# Designing an antibody against a high-potential iron-sulfur protein

The target is a high-potential iron-sulfur protein from Alteromonadaceae: MSHADRRKFLKMSGGALIGLTFSGVALRANAQEKVSPSDADAKALEYAEKSPVEGSTCSNCMYIDGAEGDAYRPCKAFAGRLVNSNGYCKIWVKLPG

The starting antibody Fv, numbered sequentially along each chain: VH: QVQLQQSGPELVRPGASVKMSCKASGYNFTRYYMHWVKQRPGQALEWIGMINPGTGETTLNQKFRGKATLNVDKSSNTAYMQLSSLTSEDSAVYYCARLLPPLHYWGQGTTLTVSS VL: DIQMTQSPASLSASVGETVTITCRASENERILLTWYQQKQGKSPQLLVYNANNLAEGVPSRFSGSGSGTQFSLKINSLQPEDFGGYFCQHDDGDYITFGGGTKLEVK

In silico complex, binder last:
Amino acid sequence: MSHADRRKFLKMSGGALIGLTFSGVALRANAQEKVSPSDADAKALEYAEKSPVEGSTCSNCMYIDGAEGDAYRPCKAFAGRLVNSNGYCKIWVKLPG
Amino acid sequence: QVQLQQSGPELVRPGASVKMSCKASGYNFTRYYMHWVKQRPGQALEWIGMINPGTGETTLNQKFRGKATLNVDKSSNTAYMQLSSLTSEDSAVYYCARLLPPLHYWGQGTTLTVSS
Amino acid sequence: DIQMTQSPASLSASVGETVTITCRASENERILLTWYQQKQGKSPQLLVYNANNLAEGVPSRFSGSGSGTQFSLKINSLQPEDFGGYFCQHDDGDYITFGGGTKLEVK
Repeated sequence: MSHADRRKFLKMSGGALIGLTFSGVALRANAQEKVSPSDADAKALEYAEKSPVEGSTCSNCMYIDGAEGDAYRPCKAFAGRLVNSNGYCKIWVKLPG
Repeated sequence: QVQLQQSGPELVRPGASVKMSCKASGYNFTRYYMHWVKQRPGQALEWIGMINPGTGETTLNQKFRGKATLNVDKSSNTAYMQLSSLTSEDSAVYYCARLLPPLHYWGQGTTLTVSS
Repeated sequence: DIQMTQSPASLSASVGETVTITCRASENERILLTWYQQKQGKSPQLLVYNANNLAEGVPSRFSGSGSGTQFSLKINSLQPEDFGGYFCQHDDGDYITFGGGTKLEVK
């Protein structure tokens, strides 16, 4: 299964697209919690809800998950916790394409 | 004061299974992936896989499917790895680690010796 | 599946010399490249993350560079404490792959 397929699956788990996975194992534990910039880990990564770097945001970072266009999306670096799509942190790496 | 305290060394016979532990402290255990890494003497590090302690979801290196099983106990902030059907190839130091730079932390390692 | 080729496997140098260790990724996709130091019998210690960021407490004589598939760790003016093992790590967001390692020995 590709990374893209896994992303779409997580995006849809709250919408019950695939009935057997809608019980939301990933959603129940992590998908609803937002990363706060004041959290110790967010401070260490210098997470900002609005990127100070033009052209580099969570929306085009290799760690991003969830649906394009959503204001808050799961981030793999934070084990599925939500980041602002316009945000940034210092381990940002451009997502190919 | 993040600490990952691993269980002590294991000496086991071929064909057995072993379960080792990694107790986390100093941070919110469910908020970070826990990784497991193998290192045979004088050899490179080998990524085994990771577990999301909040959900229990795992990702394994294909090489370790059927060999390693990852679990957590959230109530004790402890990650577990079980290795099955042991052979001499499994003799190594095994690390648990939180691999999110710059917030990277490694346990001290658990030495496994598989000997007839 | 990404493969990391690290070279050289072994390197001898004297205190005061400058050395460079390289890692090559088999593919140019989604690479967060990390360098570790590992002393014998010890856990790895973070040196450089995201190719060129020094970890806290790492001396400025260490530097990382590179992009795409080619990455380097440079150690200027080697000190006695710099001898030991070095590894690169590739992280693509889902899987981690380590380089084969470099043993840096005193000449």

Every structure here is a computer model, and every binding outcome is predicted rather than measured.

## CDR-H3 and CDR-H2

Is changing VH proline 101 to tryptophan predicted to help or harm binding?

Result: It harms, relative to the template, the best design so far (here, the starting one). Pro101, in CDR-H3, only grazes target Leu45 and Ile91. Tryptophan packs against target Leu45 and Lys90, but the pose shifts and VL Tyr49 loses its hydrogen bond to target Lys90. The bulky ring probably cannot fit without disturbing its neighbors.

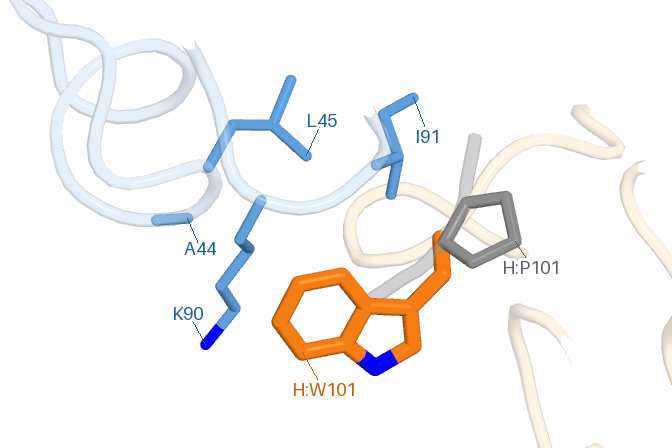
VH proline 101 to tryptophan near target Leu45, Lys90 and Ile91, with the old side chain gray, the new one orange and target residues blue. In every panel, a dashed line is a polar contact in that particular model; the text counts only contacts that most of the models share.

How should a candidate with VH leucine 100 to glycine and VL isoleucine 31 to alanine rank in predicted binding?

Result: Below the template. Leu100 packs against target Leu45 and Ala77, whereas glycine makes no steady contact. VL position 31, in CDR-L1, skims target Met62 and Val93 with either side chain. The lost hydrophobic packing is the likelier cause, though the changes come together.

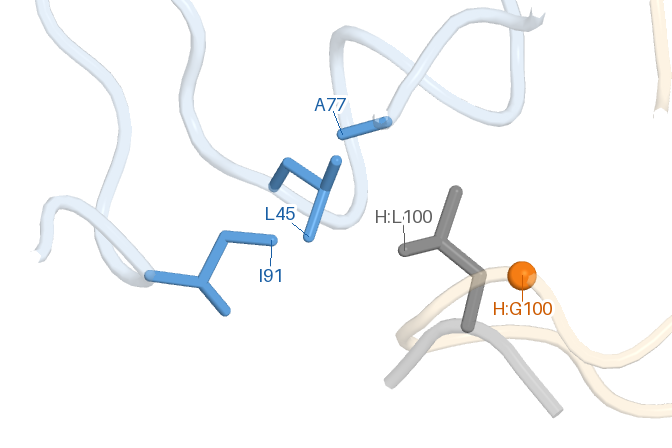
VH leucine 100 to glycine, with target Leu45, Ala77 and Ile91.

With VH asparagine 52 to serine, is modelled binding tighter, looser or the same?

Result: Much looser. Asn52, in CDR-H2, hydrogen-bonds to the backbone of target Ala79, in a loop. Serine is also polar but hardly reaches that residue, so the length and geometry of the amide seem to matter.

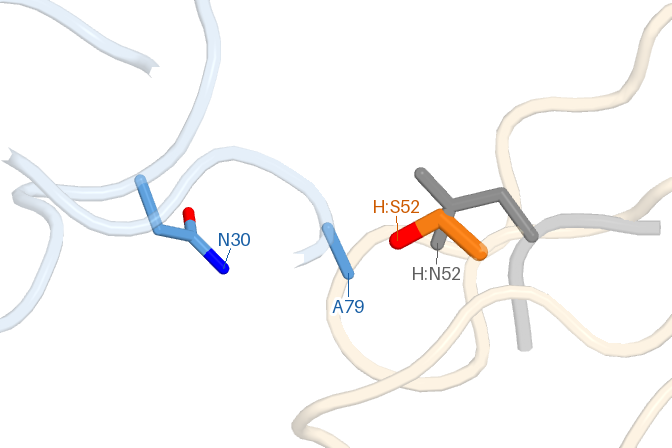
VH asparagine 52 to serine, with target Asn30 and Ala79.

Does VH leucine 100 to alanine help or harm predicted binding?

Result: It harms. Alanine loses target Leu45 and only brushes Ala77. The pose shifts, and VH Leu103 comes away from target Asp41 and Ala44. This isolated change suggests that position 100 needs more hydrophobic bulk than a methyl group.

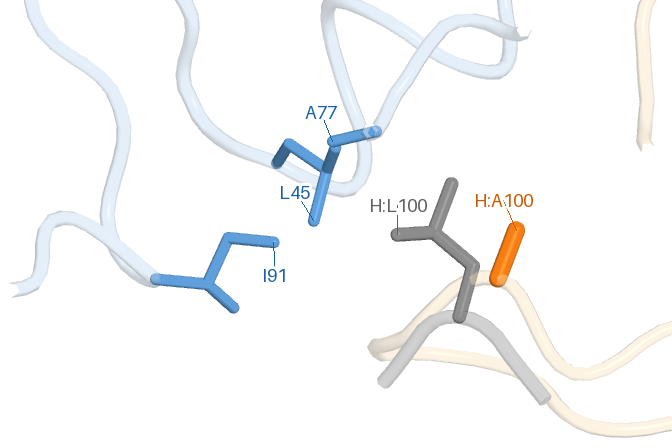
VH leucine 100 to alanine, with target Leu45, Ala77 and Ile91.

## The first and third loops of VH and VL

Where does predicted binding place a candidate with VL arginine 30 to leucine and VL aspartate 92 to valine?

Result: Below the template. Position 30 has no steady contact before or after. Asp92, in CDR-L3, lies lightly against target His3 and Met62, while valine packs on target Arg7. Elsewhere, VL Tyr49 loses its hold on target Lys90, and VL Leu32 leaves target Ile91. These indirect losses may explain the drop, but neither change can be singled out.

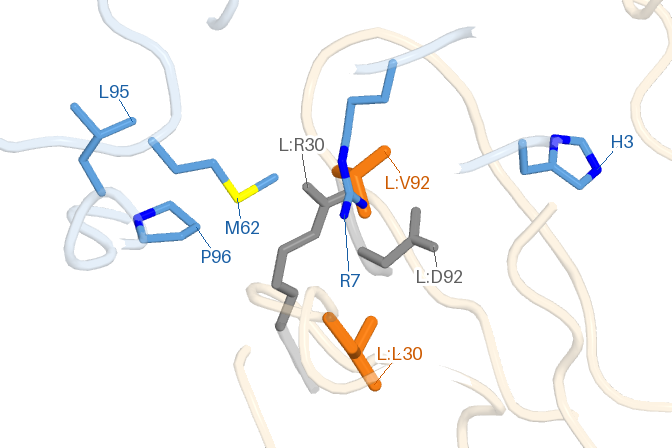
VL arginine 30 to leucine and aspartate 92 to valine, with target His3, Arg7, Met62, Leu95 and Pro96.

What is the computed verdict on VH arginine 31 to proline with VL arginine 30 to aspartate: tighter, looser or the same?

Result: Much looser, and the complex cannot be modelled with confidence. In the template, VH Arg31 of CDR-H1 forms salt bridges with target Glu33 and Asp39. It also packs on target Arg81, despite their like charges, and makes a backbone hydrogen bond with it. Proline has neither the charge nor a backbone NH, which makes it the likelier culprit, although the VL change may contribute.

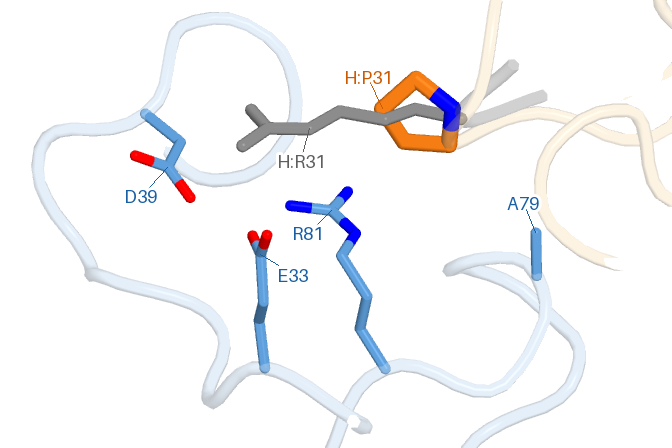
VH arginine 31 to proline, with target Glu33, Asp39, Ala79 and Arg81.

Are VH proline 101 to tyrosine and VL tyrosine 95 to proline together expected to help or harm binding?

Result: They harm. VH Tyr101 only grazes target Ile91, and VL Pro95 gives up a faint contact with target His3. The pose shifts, and VH Tyr32 and Leu103 lose contacts with target Asp41. As with tryptophan, a large ring at 101 may fit poorly, but the second change clouds that reading.

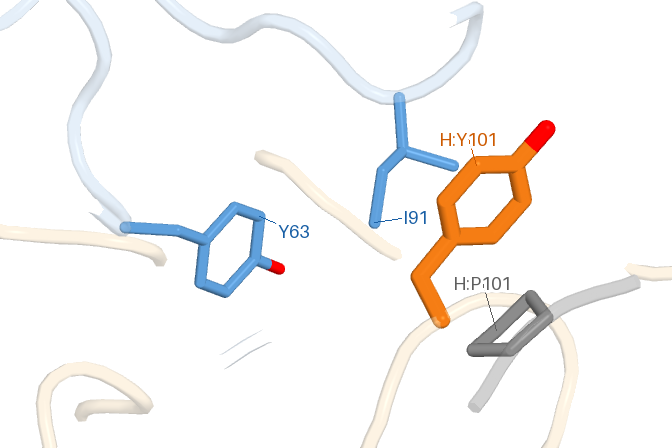
VH proline 101 to tyrosine, with target Tyr63 and Ile91.

How should VH arginine 31 to aspartate with VL aspartate 94 to glutamate rank in modelled binding?

Result: Below the template. VH Asp31 gains a salt bridge with target Arg81, but gives up target Glu33 and Asp39 and sits near the like charge of target Asp41. In CDR-L3, Glu94 loses the salt bridge that aspartate makes with target Lys76, and the pose shifts. The acidic patch plausibly prefers a positive partner, though either change could be costly.

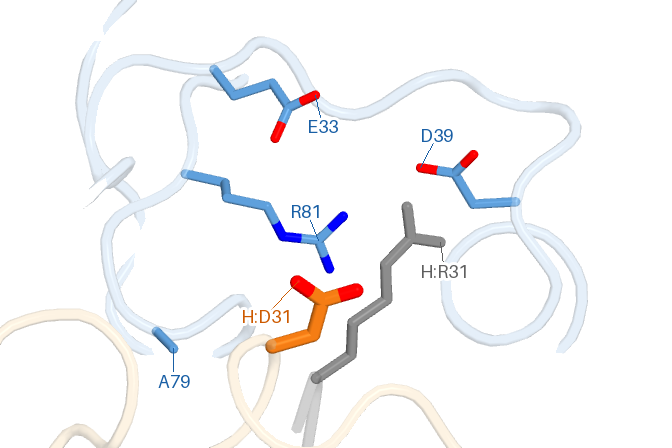
VH arginine 31 to aspartate, with target Glu33, Asp39, Ala79 and Arg81.

Do VL aspartate 94 to methionine and VL tyrosine 95 to histidine give tighter, looser or unchanged binding in the prediction?

Result: Looser. Uncharged methionine replaces the salt bridge to target Lys76 with a glancing contact, and histidine loses the light touch on target His3. This pair cannot show which loss matters.

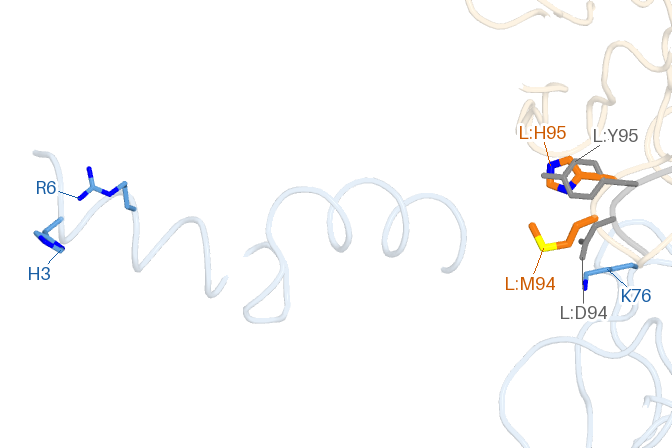
VL aspartate 94 to methionine and tyrosine 95 to histidine, with target His3, Arg6 and Lys76.

## Around target Asp41, Tyr63 and Leu45

Is VH tyrosine 32 to valine with VH threonine 58 to isoleucine predicted to help or harm binding?

Result: It helps, and this candidate becomes the template. Tyr32, in CDR-H1, packs on and hydrogen-bonds to Asp41 in a target helix, while valine merely brushes target Ala79. Position 58, in CDR-H2, makes no steady contact either way. VH Leu100 trades target Leu45 for Ile91, and VH Leu103 picks up target Leu45. The contacts do not clearly explain the gain, but the tyrosine's hydrogen bond appears dispensable.

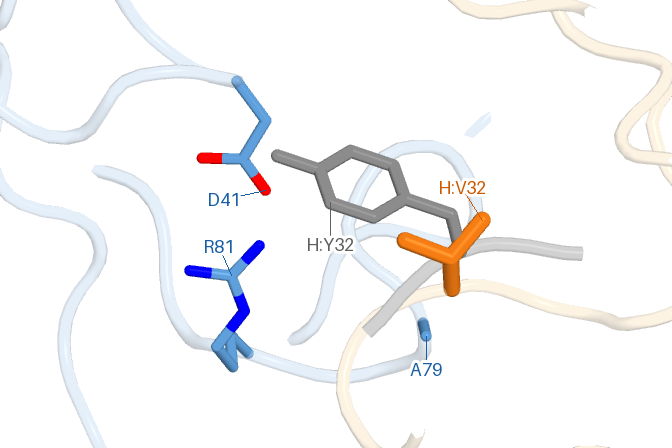
VH tyrosine 32 to valine, with target Asp41, Ala79 and Arg81.

How should VL glutamate 29 to aspartate with VL glycine 93 to leucine rank in computed binding?

Result: Above the template, so both changes are carried forward. Asp29, in CDR-L1, drops a marginal contact with target Pro96. In CDR-L3, Gly93 scarcely meets target Met62, Tyr63 and Lys76, whereas leucine packs against them all. Covering the methionine, the aromatic ring and the lysine's hydrocarbon stem probably drives the gain, though leucine is not tested alone.

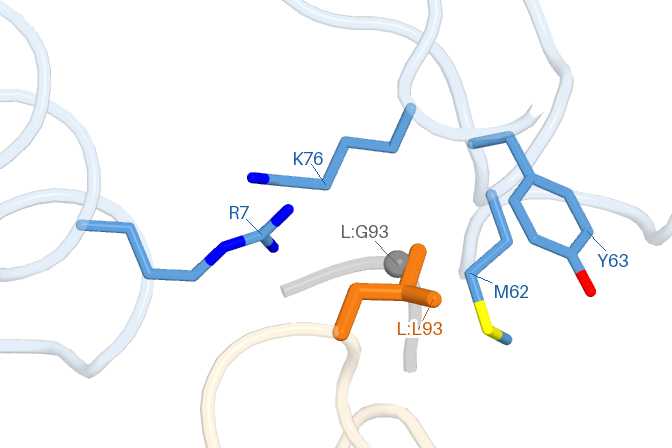
VL glycine 93 to leucine, with target Arg7, Met62, Tyr63 and Lys76.

For VH leucine 103 to glutamine, is predicted binding tighter, looser or the same?

Result: Tighter, and the change joins the template. Leu103, in CDR-H3, packs on target Leu45, while glutamine has no steady contact. The pose shifts: VH Arg31 gains a salt bridge with target Asp41 and restores its backbone hydrogen bond with target Arg81, and VL Arg30 hydrogen-bonds to the backbone of target Met62. The benefit seems indirect, arising from how the whole Fv settles.

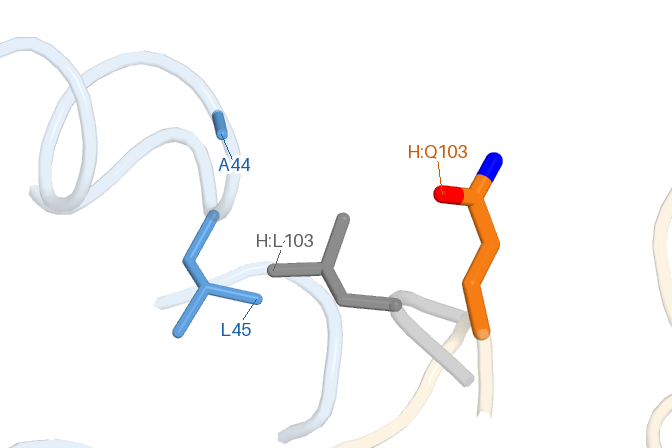
VH leucine 103 to glutamine, with target Ala44 and Leu45.

## The charged contacts and CDR-L1

Does VL aspartate 94 to glutamate, by itself, help or harm modelled binding?

Result: Neither, really, and the template stays. The longer side chain leaves the salt bridge with target Lys76 and packs on target Arg7. That bridge therefore looks replaceable. This points to VH Asp31 as the problem when the two appeared together, although the template has since changed.

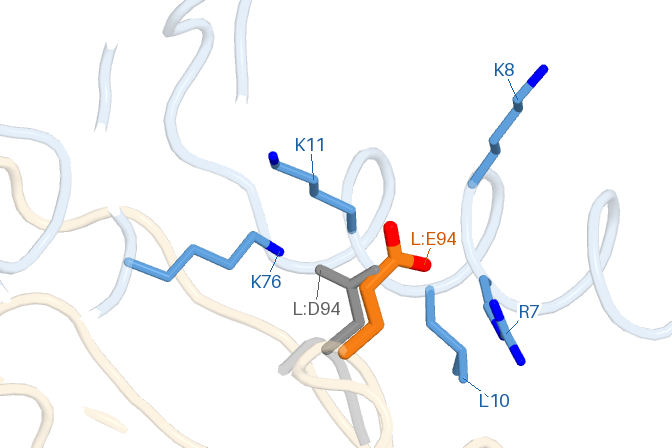
VL aspartate 94 to glutamate, with target Arg7, Lys8, Leu10, Lys11 and Lys76.

Where should VH arginine 31 to aspartate with VL aspartate 94 to isoleucine rank in predicted binding?

Result: Far below the template. VH Asp31 again pairs with target Arg81, but forfeits the salt bridges to target Glu33, Asp39 and Asp41 in a shifted pose. VL Ile94 exchanges target Lys76 for packing on target Arg7 and Leu10. Charge reversal beside the acidic patch is probably the main cost, though isoleucine may add to it.

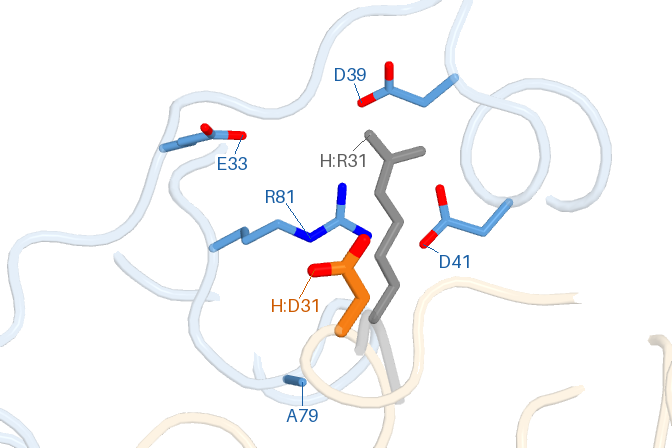
VH arginine 31 to aspartate, with target Glu33, Asp39, Asp41, Ala79 and Arg81.

Is the predicted verdict on VL leucine 32 to isoleucine tighter, looser or the same?

Result: About the same, so leucine stays. Isoleucine, in CDR-L1, keeps the packing on target Met62 and Tyr63 but loses Val93. As the pose shifts, VL Asp94 loses its salt bridge, while VH Met50 packs on target Lys76, VL Arg30 on target Leu95 and VL Asn50 on target Tyr63. The gains and losses appear to balance.

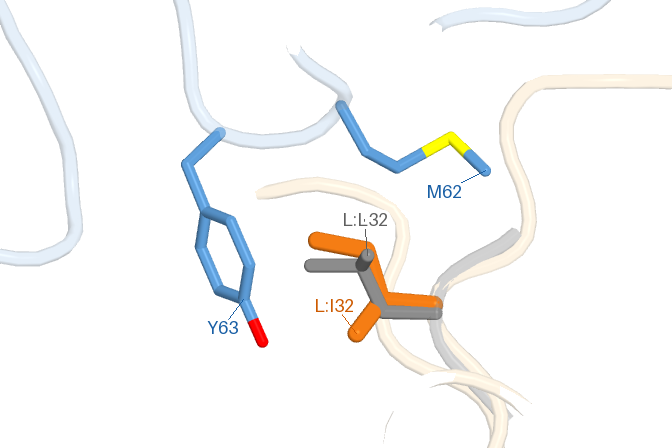
VL leucine 32 to isoleucine, with the old binder laid onto the new pose beside target Met62 and Tyr63.

## What this target wants

The best design carries VH Val32, Ile58 and Gln103 with VL Asp29 and Leu93. It is predicted to bind far better than the start, with a confidently modelled interface.

Its sequence: VH: QVQLQQSGPELVRPGASVKMSCKASGYNFTRVYMHWVKQRPGQALEWIGMINPGTGEITLNQKFRGKATLNVDKSSNTAYMQLSSLTSEDSAVYYCARLLPPQHYWGQGTTLTVSS VL: DIQMTQSPASLSASVGETVTITCRASENDRILLTWYQQKQGKSPQLLVYNANNLAEGVPSRFSGSGSGTQFSLKINSLQPEDFGGYFCQHDDLDYITFGGGTKLEVK

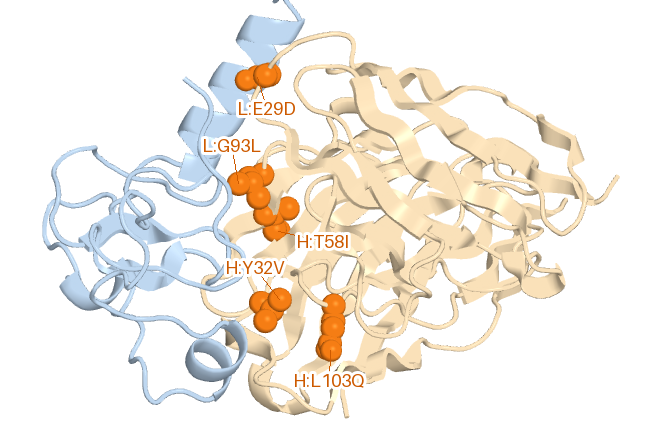
The whole final complex, with the target pale blue, the binder pale orange and side chains that differ from the start as orange spheres.

The predictions favor a long, positive side chain at VH 31, facing target Glu33, Asp39 and Asp41, and asparagine at VH 52 to reach the backbone of target Ala79. They favor leucine at VH 100, against target Ala77, and a compact proline at VH 101. Glutamine outperforms leucine at VH 103 without a steady contact of its own.

On VL, they favor aliphatic side chains around target Met62 and Tyr63: leucine or isoleucine at 32, and probably leucine at 93. VL 94 accepts either acidic residue. VL Arg30, VL Asn50, VH Tyr33 and VH Pro102 complete the modelled interface, though none is tested alone.

The predictions argue against shortening VH 52 or 100 and against large rings at VH 101. With less certainty, because the changes come in pairs, they also disfavor aspartate or proline at VH 31 and hydrophobic replacements at VL 94.